The target was prefoldin subunit beta from the TACK group.

Target sequence: MSAGGEELPPSIRQQVARFQQLQQTLNAILVEKQRLEAELMEIRDALEELQKSSDDAVVYKAVGPVLVQTTKQKLVEELSERKELTETRLKLLEKQEQRTREQLDSLQKELRQALSSQGAG

Starting minibinder sequence: SKKKKKAKELLKEILELMDQLQKFIELLKEKSDDPEEKEFFEKMIEIVQEKFDEKFKELEEFLD

Predicted structure:
């Protein structure tokens, strides 16, 4: 039987804990987005440089510590596929970020309202 | 009622830290093109998160 006027509602603790959990999720999403954005920029730079080379140029790709010879055509195909996958993953993460930010905003508003109704807010 | 005032003060501090977290996250997203600014805001988010965690633990112990 929580007292109405003398202490904070029990739900406040749960709401702050929920905020903490969602904030950690948001932080992880933002880090992953930045990693993918950097990968996408590298892919775009590589494709731009490949476009400048001749179609019969000898090109290399990095496979871990090794450079493997390939063709311009094959490398453009591979990088274009990676680009599409990376862009798709980024779109998914943007949707997850938006949902998480909406939940955080809602919790923050609820907590501020709870504090105001308990007194001088 | 002294306990009630202290709990409200802790909650107000927590809400301010929540505001700081969201503001730094917005700045991080706006300034993502500059590696130095990005690193700065990432560090600020980490610092404020630690303060939030500490203050929330303080509130939990006070309520228990």
């Amino acid at each position: 039987m929580s007292a109405g006027g003398e202490e904070l509602p029990p739900s406040i603790r749960q709401q702050v804990a929920r905020f903490q959990q969602l904030q950690q999720t948001l932080n992880a999403i933002l880090v992953e987005k930045q990693r993918l954005e950097a990968e996408l920029m590298e892919i775009r730079d590589a494709l731009e440089e490949l476009q400048k080379s001749s179609d019969d140029a000898v090109v290399y790709k990095a496979v871990g510590p090794v450079l493997v010879q390939t063709t311009k055509q094959k490398l453009v195909e591979e990088l274009s596929e990676r680009k599409e996958l990376t862009e798709t993953r980024l779109k998914l993460l943007e949707k997850q970020e938006q949902r998480t930010r909406e939940q955080l905003d809602s919790l923050q508003k609820e907590l501020r309202q709870a504090l105001s109704s308990q007194g001088a807010g | 009622s002294k306990k009630k005032k202290k709990a409200k003060e802790l909650l107000k501090e927590i809400l301010e830290l929540m505001d700081q977290l969201q503001k730094f996250i917005e700045l991080l997203k706006e300034k993502s093109d500059d590696p130095e600014e990005k690193e700065f805001f990432e560090k600020m988010i980490e610092i404020v998160q630690e303060k939030f965690d500490e203050k929330f633990k303080e509130l939990e112990e006070f309520l228990d």

All structures and binding effects described here were computed, not measured, and remain predictions however plausible.

## Step 1: positions 28 and 60

The binder first received Leu28His/Glu60Asp. Its Leu28, in helix 1, had grazed target Gln34, and its Glu60, in helix 2, had grazed target Arg13. The pair was predicted to be beneficial and became the incumbent, the design on which subsequent substitutions were made. His28 rested against target Leu30, while Asp60 formed a salt bridge and a backbone hydrogen bond with Arg13. The shorter acid may have placed its charge better, although neither substitution was tested alone.

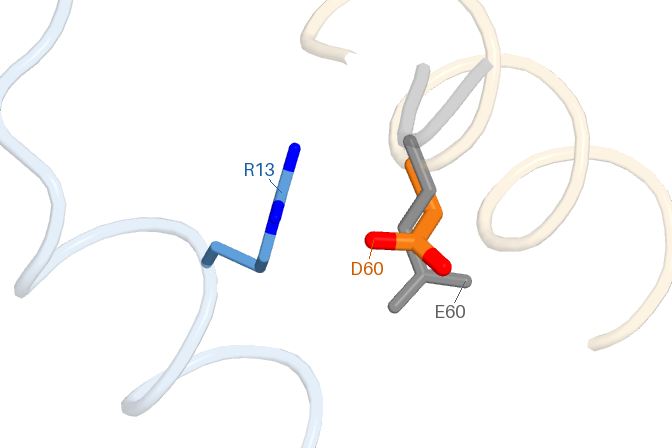
Glu60Asp beside target Arg13, with the old side chain in gray, the new one in orange and the target in blue. Here and below, any dashes link polar atoms that lie close in one sampled model; the discussion ignores those that don't recur across predictions.

## Step 2: positions 25 and 52

Ile25Trp/Phe52Trp enlarged a residue on each helix. Ile25 had lain against target Leu26 and Leu30, and Phe52 against target Phe19 and Gln20. The variant was a far poorer predicted binder. It could not be placed reliably on the target, perhaps because one or both indole rings were too bulky.

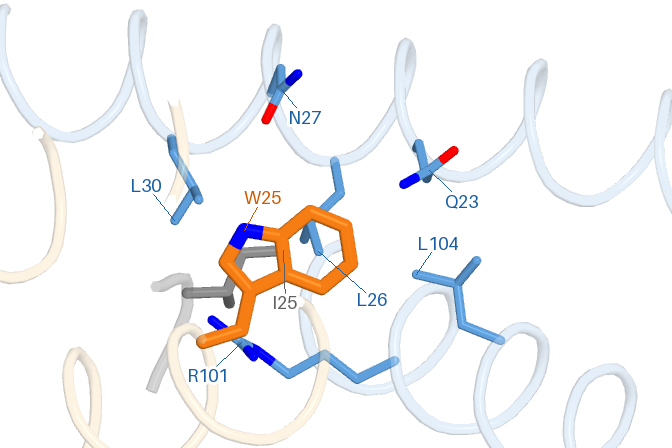
Ile25Trp among target Gln23, Leu26, Asn27, Leu30, Arg101 and Leu104.

## Step 3: positions 29, 45 and 63

In Lys29Arg/Ile45Phe/Leu63Gln, the outgoing lysine had brushed target Glu97, the isoleucine had brushed target Asn27 and Leu30, and the leucine had leaned on target Arg13. The combination was predicted to be deleterious. Arg29 sat near the like charge of target Lys33, Phe45 made only marginal contact, and Gln63 loosened the packing against Arg13. Repulsion and lost nonpolar contact may both have contributed.

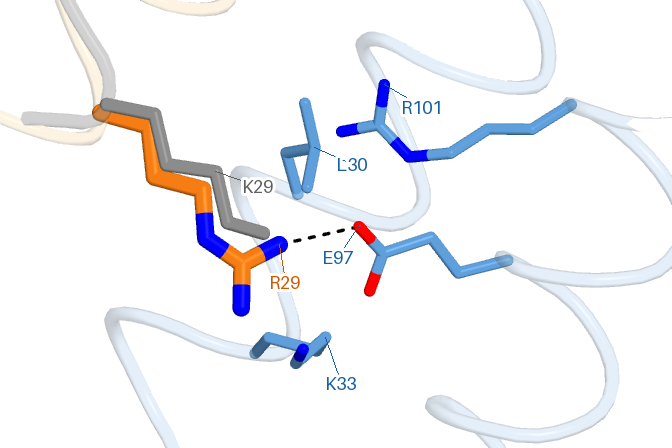
Lys29Arg, with the old binder laid onto the new pose, near target Leu30, Lys33, Glu97 and Arg101.

## Step 4: positions 18 and 42

Met18Ile/Glu42Val came next. Met18 had contacted target Phe19, Gln108 and Leu111, whereas Glu42 had skimmed target Leu30 and Gln34. This design was predicted to bind more tightly and became the incumbent. Ile18 kept Phe19 and Gln108, Val42 lay loosely by target Leu30, Val31 and Gln34, and binder Phe52 reached target Val16. A less flexible side chain at 18, or removal of an acid from a partly nonpolar patch, could explain the gain.

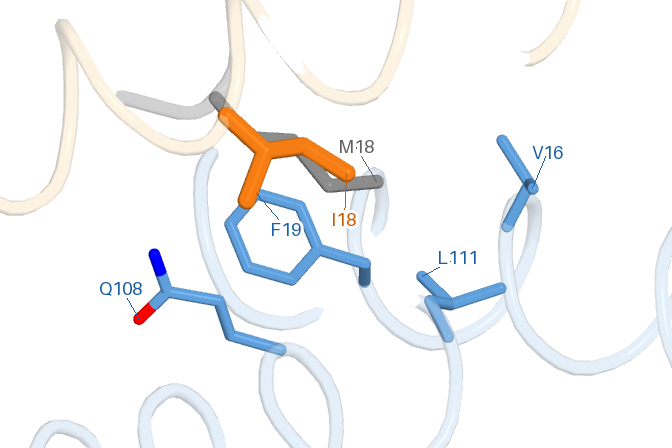
Met18Ile among target Val16, Phe19, Gln108 and Leu111.

## Step 5: positions 39 and 63

Glu39Arg/Leu63Met altered helix 2, where Glu39 had been in faint contact with target Gln34 and Leu63 had met target Arg13. The predicted effect was neutral, and the incumbent stood. Arg39 settled against Gln34, and Met63 stayed on Arg13, suggesting that methionine could stand in for leucine.

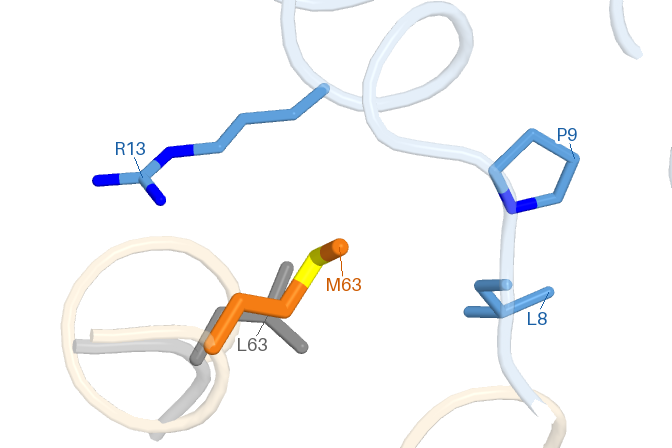
Leu63Met near target Leu8, Pro9 and Arg13.

## Step 6: positions 4 and 22

Lys4Arg/Gln22Glu replaced a lysine hydrogen-bonded to target Gln118 and a glutamine resting on target Gln108. Much weaker binding was predicted. Arg4 found no stable partner, while Glu22 retained Gln108 and gained a salt bridge to target Arg112. That bridge may not have repaid the lost hydrogen bond or the cost of stripping water from a carboxylate.

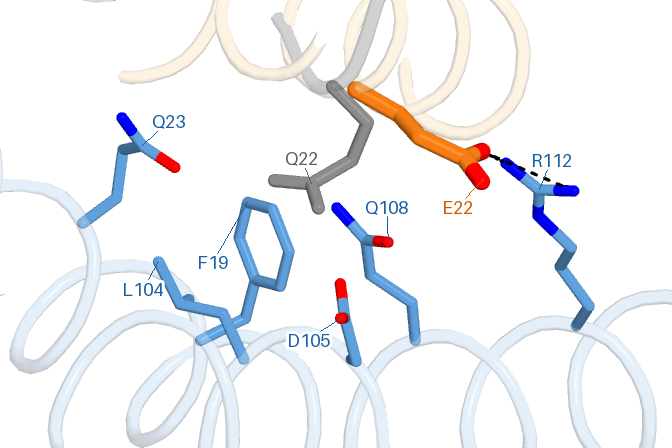
Gln22Glu among target Phe19, Gln23, Leu104, Asp105, Gln108 and Arg112.

## Step 7: positions 11 and 45

Before Leu11Ile/Ile45Ser, Leu11 had nestled among target Leu8, Ile12 and Leu115, and Ile45 had only skirted target Gln23, Asn27 and Leu30. The substitutions were predicted to be strongly deleterious. Ile11 lost Ile12, although Ser45 hydrogen-bonded to Asn27. Branching nearer the backbone may have fitted the hydrophobic cluster poorly, and serine also tends to destabilize helices.

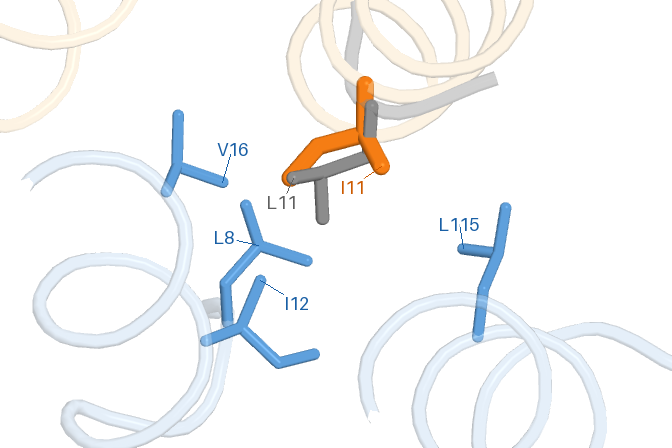
Leu11Ile among target Leu8, Ile12, Val16 and Leu115.

## Step 8: positions 39, 63 and 64

Glu39Arg/Leu63Met/Asp64Ala repeated step 5 and also replaced the binder's terminal aspartate, which had formed a salt bridge with target Arg13. Predicted binding was essentially unchanged, so the incumbent remained. Arg39 again met target Gln34, Met63 touched target Leu8 and Arg13, and Ala64 had no lasting contact. Comparison with step 5 suggested that the terminal bridge was dispensable, perhaps because binder Asp60 already paired with Arg13.

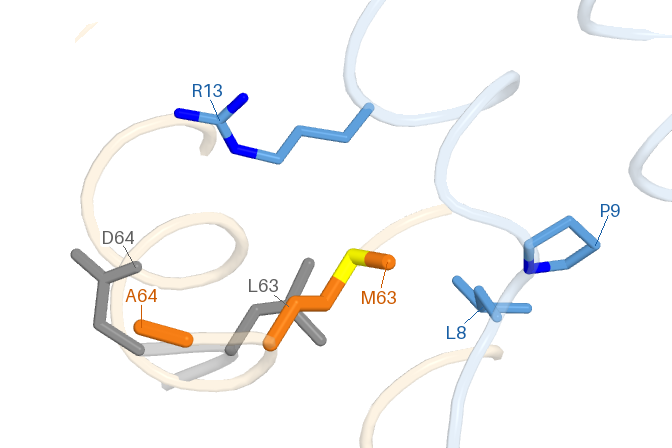
Leu63Met/Asp64Ala near target Leu8, Pro9 and Arg13.

## Step 9: positions 18 and 21

Ile18Lys/Leu21Ile changed the middle of helix 1, where Ile18 had adjoined target Phe19 and Gln108, and Leu21 target Gln23. The result was a much poorer predicted binder. Lys18 kept those neighbors, adding a salt bridge to target Asp105 and a hydrogen bond to Gln108, and Ile21 stayed on Gln23. Burying a charge beside Phe19 possibly cost more than these bonds returned, though packing also shifted elsewhere.

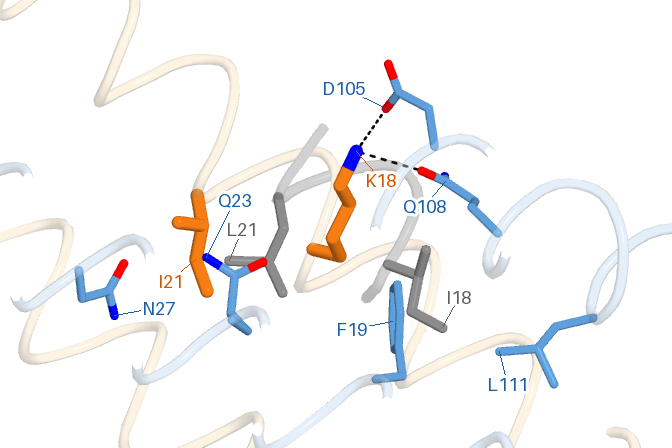
Ile18Lys/Leu21Ile among target Phe19, Gln23, Asn27, Asp105, Gln108 and Leu111.

## Step 10: positions 15 and 45

Leu15Asn/Ile45Leu removed a leucine lying across target Arg112 and Leu115 and an isoleucine loosely facing target Gln23, Asn27 and Leu30. The variant was predicted to bind more weakly. Asn15 retained only Leu115, and binder Leu11 lost target Ile12, whereas Leu45 remained peripheral. A small polar residue at 15 probably covered this nonpolar surface less well.

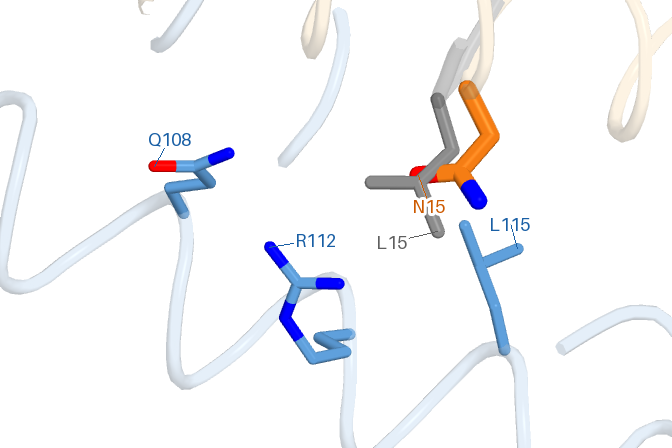
Leu15Asn beside target Gln108, Arg112 and Leu115.

## Step 11: positions 22 and 63

Gln22Asn/Leu63Met exchanged the binder residues touching target Gln108 and Arg13, respectively. The pair was predicted to be neutral and was not retained. Asn22 hydrogen-bonded to Gln108, and Met63 reached target Ile12 as well as Arg13. Both substitutions preserved the original chemistry, which may explain their tolerance.

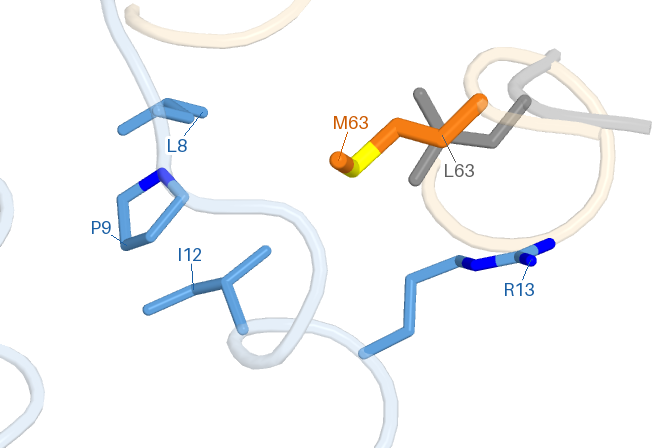
Leu63Met near target Leu8, Pro9, Ile12 and Arg13.

## Step 12: positions 11, 29 and 52

Leu11Gln/Lys29Arg/Phe52Trp involved widely separated sites. Leu11 had engaged target Leu8, Ile12 and Leu115; Lys29 had lain against the like-charged target Arg101; and Phe52 had covered target Val16, Phe19 and Gln20. The predicted effect was severely deleterious. No trustworthy binding geometry emerged, as in step 2, which shared Phe52Trp. This cast suspicion on the tryptophan, although a polar residue at 11 could also have been responsible.

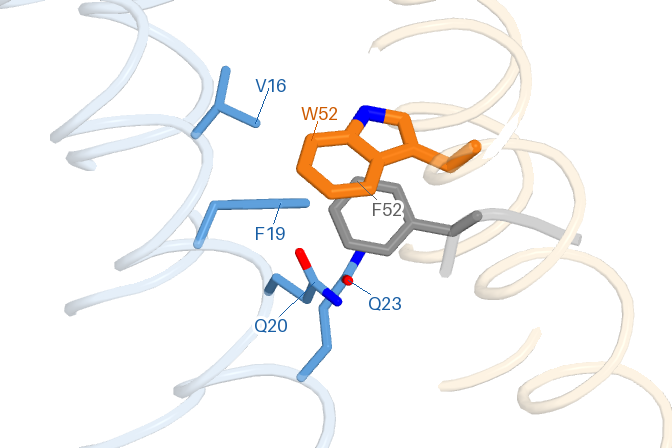
Phe52Trp among target Val16, Phe19, Gln20 and Gln23.

## Step 13: positions 4, 18 and 56

Lys4Asn/Ile18Ala/Phe56Leu shortened side chains on both helices. Lys4 had bonded to target Gln118, Ile18 had met target Phe19 and Gln108, and Phe56 had spanned target Val16, Ala17 and Gln20. The design was predicted to bind far more weakly. Asn4 switched to the backbone of target Glu6 and Leu8, Ala18 lost Gln108, and Leu56 lost Ala17. The smaller residues may have left the interface underfilled.

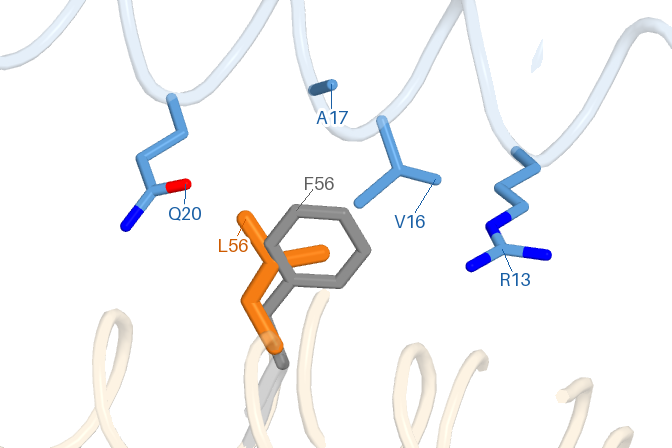
Phe56Leu among target Arg13, Val16, Ala17 and Gln20.

## Step 14: positions 7 and 14

With Ala7Gly/Ile14Gln, helix 1 gave up an alanine seated on target Leu8 and an isoleucine just within reach of target Val16. Predicted binding hardly moved, and the incumbent was kept. Gly7 largely lost touch with Leu8, while Gln14 closed on Val16 and binder Leu63 picked up Leu8. These small shifts may have offset one another.

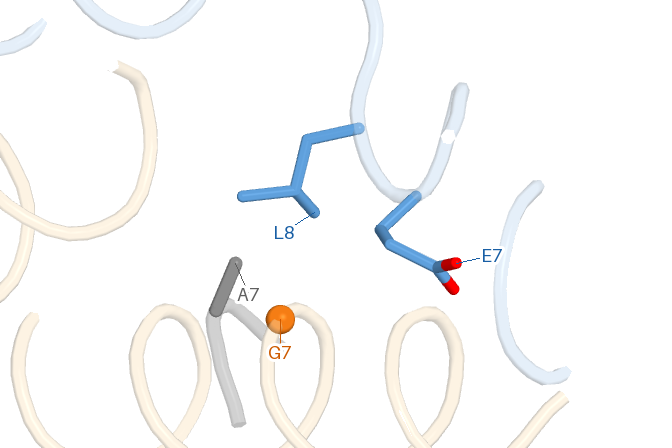
Ala7Gly beside target Glu7 and Leu8.

## Step 15: positions 39, 46 and 49

Glu39Arg/Glu46Ile/Gln49Thr remodelled helix 2. Glu39 and Glu46 had grazed target Gln34 and Val31, respectively, and Gln49 had rested on target Gln23. The variant was a better predicted binder and became the incumbent. Arg39 lay against Gln34, Ile46 lightly touched Val31 and target Asn27, and Thr49 kept Gln23 while hydrogen-bonding to Asn27. Because Glu39Arg had appeared in the neutral steps 5 and 8, the gain more plausibly came from the new hydrogen bond or the nonpolar residue beside Val31.

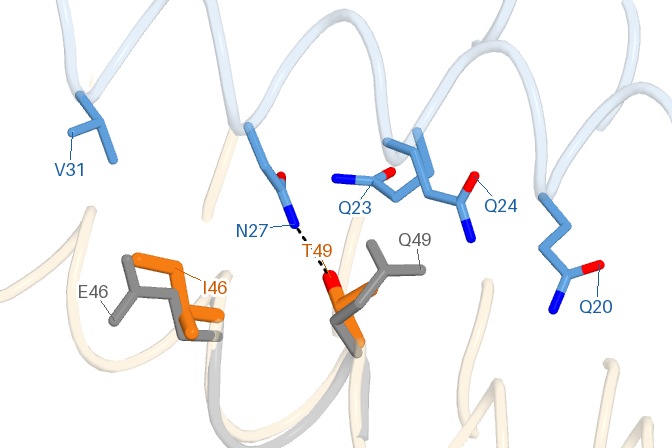
Gln49Thr/Glu46Ile among target Gln20, Gln23, Gln24, Asn27 and Val31.

## Step 16: positions 8, 21 and 25

Lys8His/Leu21Trp/Ile25Trp placed rings along helix 1. Lys8 had hydrogen-bonded to the backbone of target Gln118, Leu21 had contacted target Gln23, and Ile25 target Leu26 and Arg101. The set was predicted to be highly deleterious. His8 lost the hydrogen bond, but Trp21 added target Leu26, Asn27 and Leu104, and Trp25 added target Leu30 and Glu97. These broader contacts did not explain the outcome; crowding was one possibility.

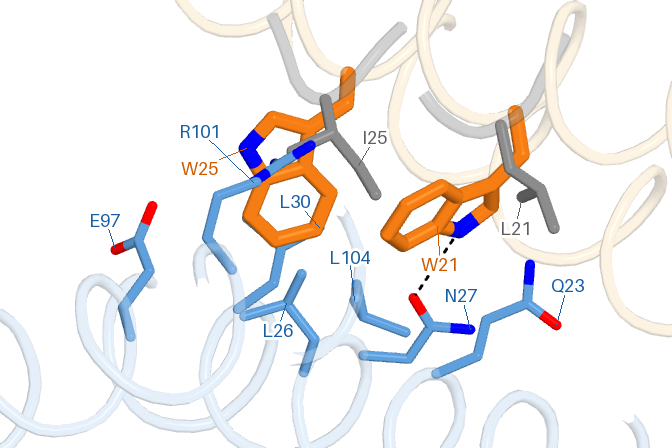
Ile25Trp/Leu21Trp among target Gln23, Leu26, Asn27, Leu30, Glu97, Arg101 and Leu104.

## The resulting design and the target's preferences

The best design came from step 15 and carried Met18Ile/Leu28His/Glu39Arg/Glu42Val/Glu46Ile/Gln49Thr/Glu60Asp. It was predicted to bind far more tightly than the starting design, with a confidently modelled interface.

Final sequence: SKKKKKAKELLKEILELIDQLQKFIELHKEKSDDPEEKRFFVKMIIIVTEKFDEKFKELDEFLD

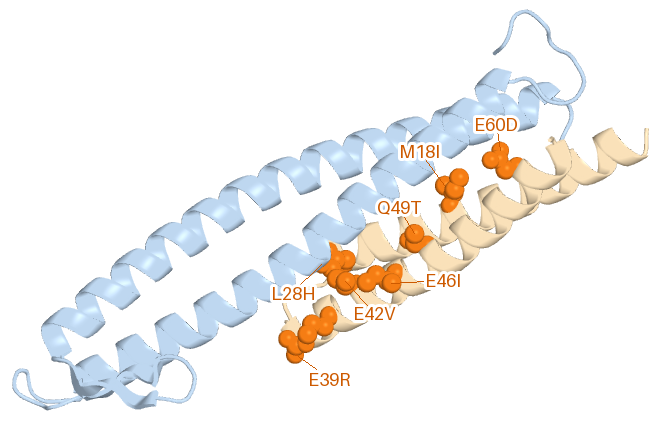
The whole final complex, with the target in pale blue, the binder in pale orange and side chains differing from the start as orange spheres.

Although most substitutions were judged only in combination, the predictions favored a consistent pattern. On binder helix 1, they favored leucines at 11 and 15 against target Leu8, Ile12, Leu111 and Leu115, and medium-sized aliphatic residues at 18, 21 and 25 along target Phe19, Gln23 and Leu26. On helix 2, they favored phenylalanines at 52 and 56 over target Val16 and Gln20, nonpolar residues at 42 and 46 near target Leu30 and Val31, and leucine or methionine at 63.

The polar contacts of the favored design paired binder Lys8 with target Gln118, Asp19 with target Gln108 and Arg112, Thr49 with target Asn27, Asp53 with target Gln20, and Asp60 with target Arg13. Either neutral amide served at binder position 22, and the acid at 64 appeared optional.

The predictions disfavored designs with tryptophan at binder positions 21, 25 or 52, polar residues at 11, 15 or 18, smaller side chains at 18 and 56, or replacements for Lys4 or Ile45. Added salt bridges did not rescue the variants with acid at 22 or lysine at 18, which suggested that well-fitted nonpolar packing mattered more to this target than extra charge pairs.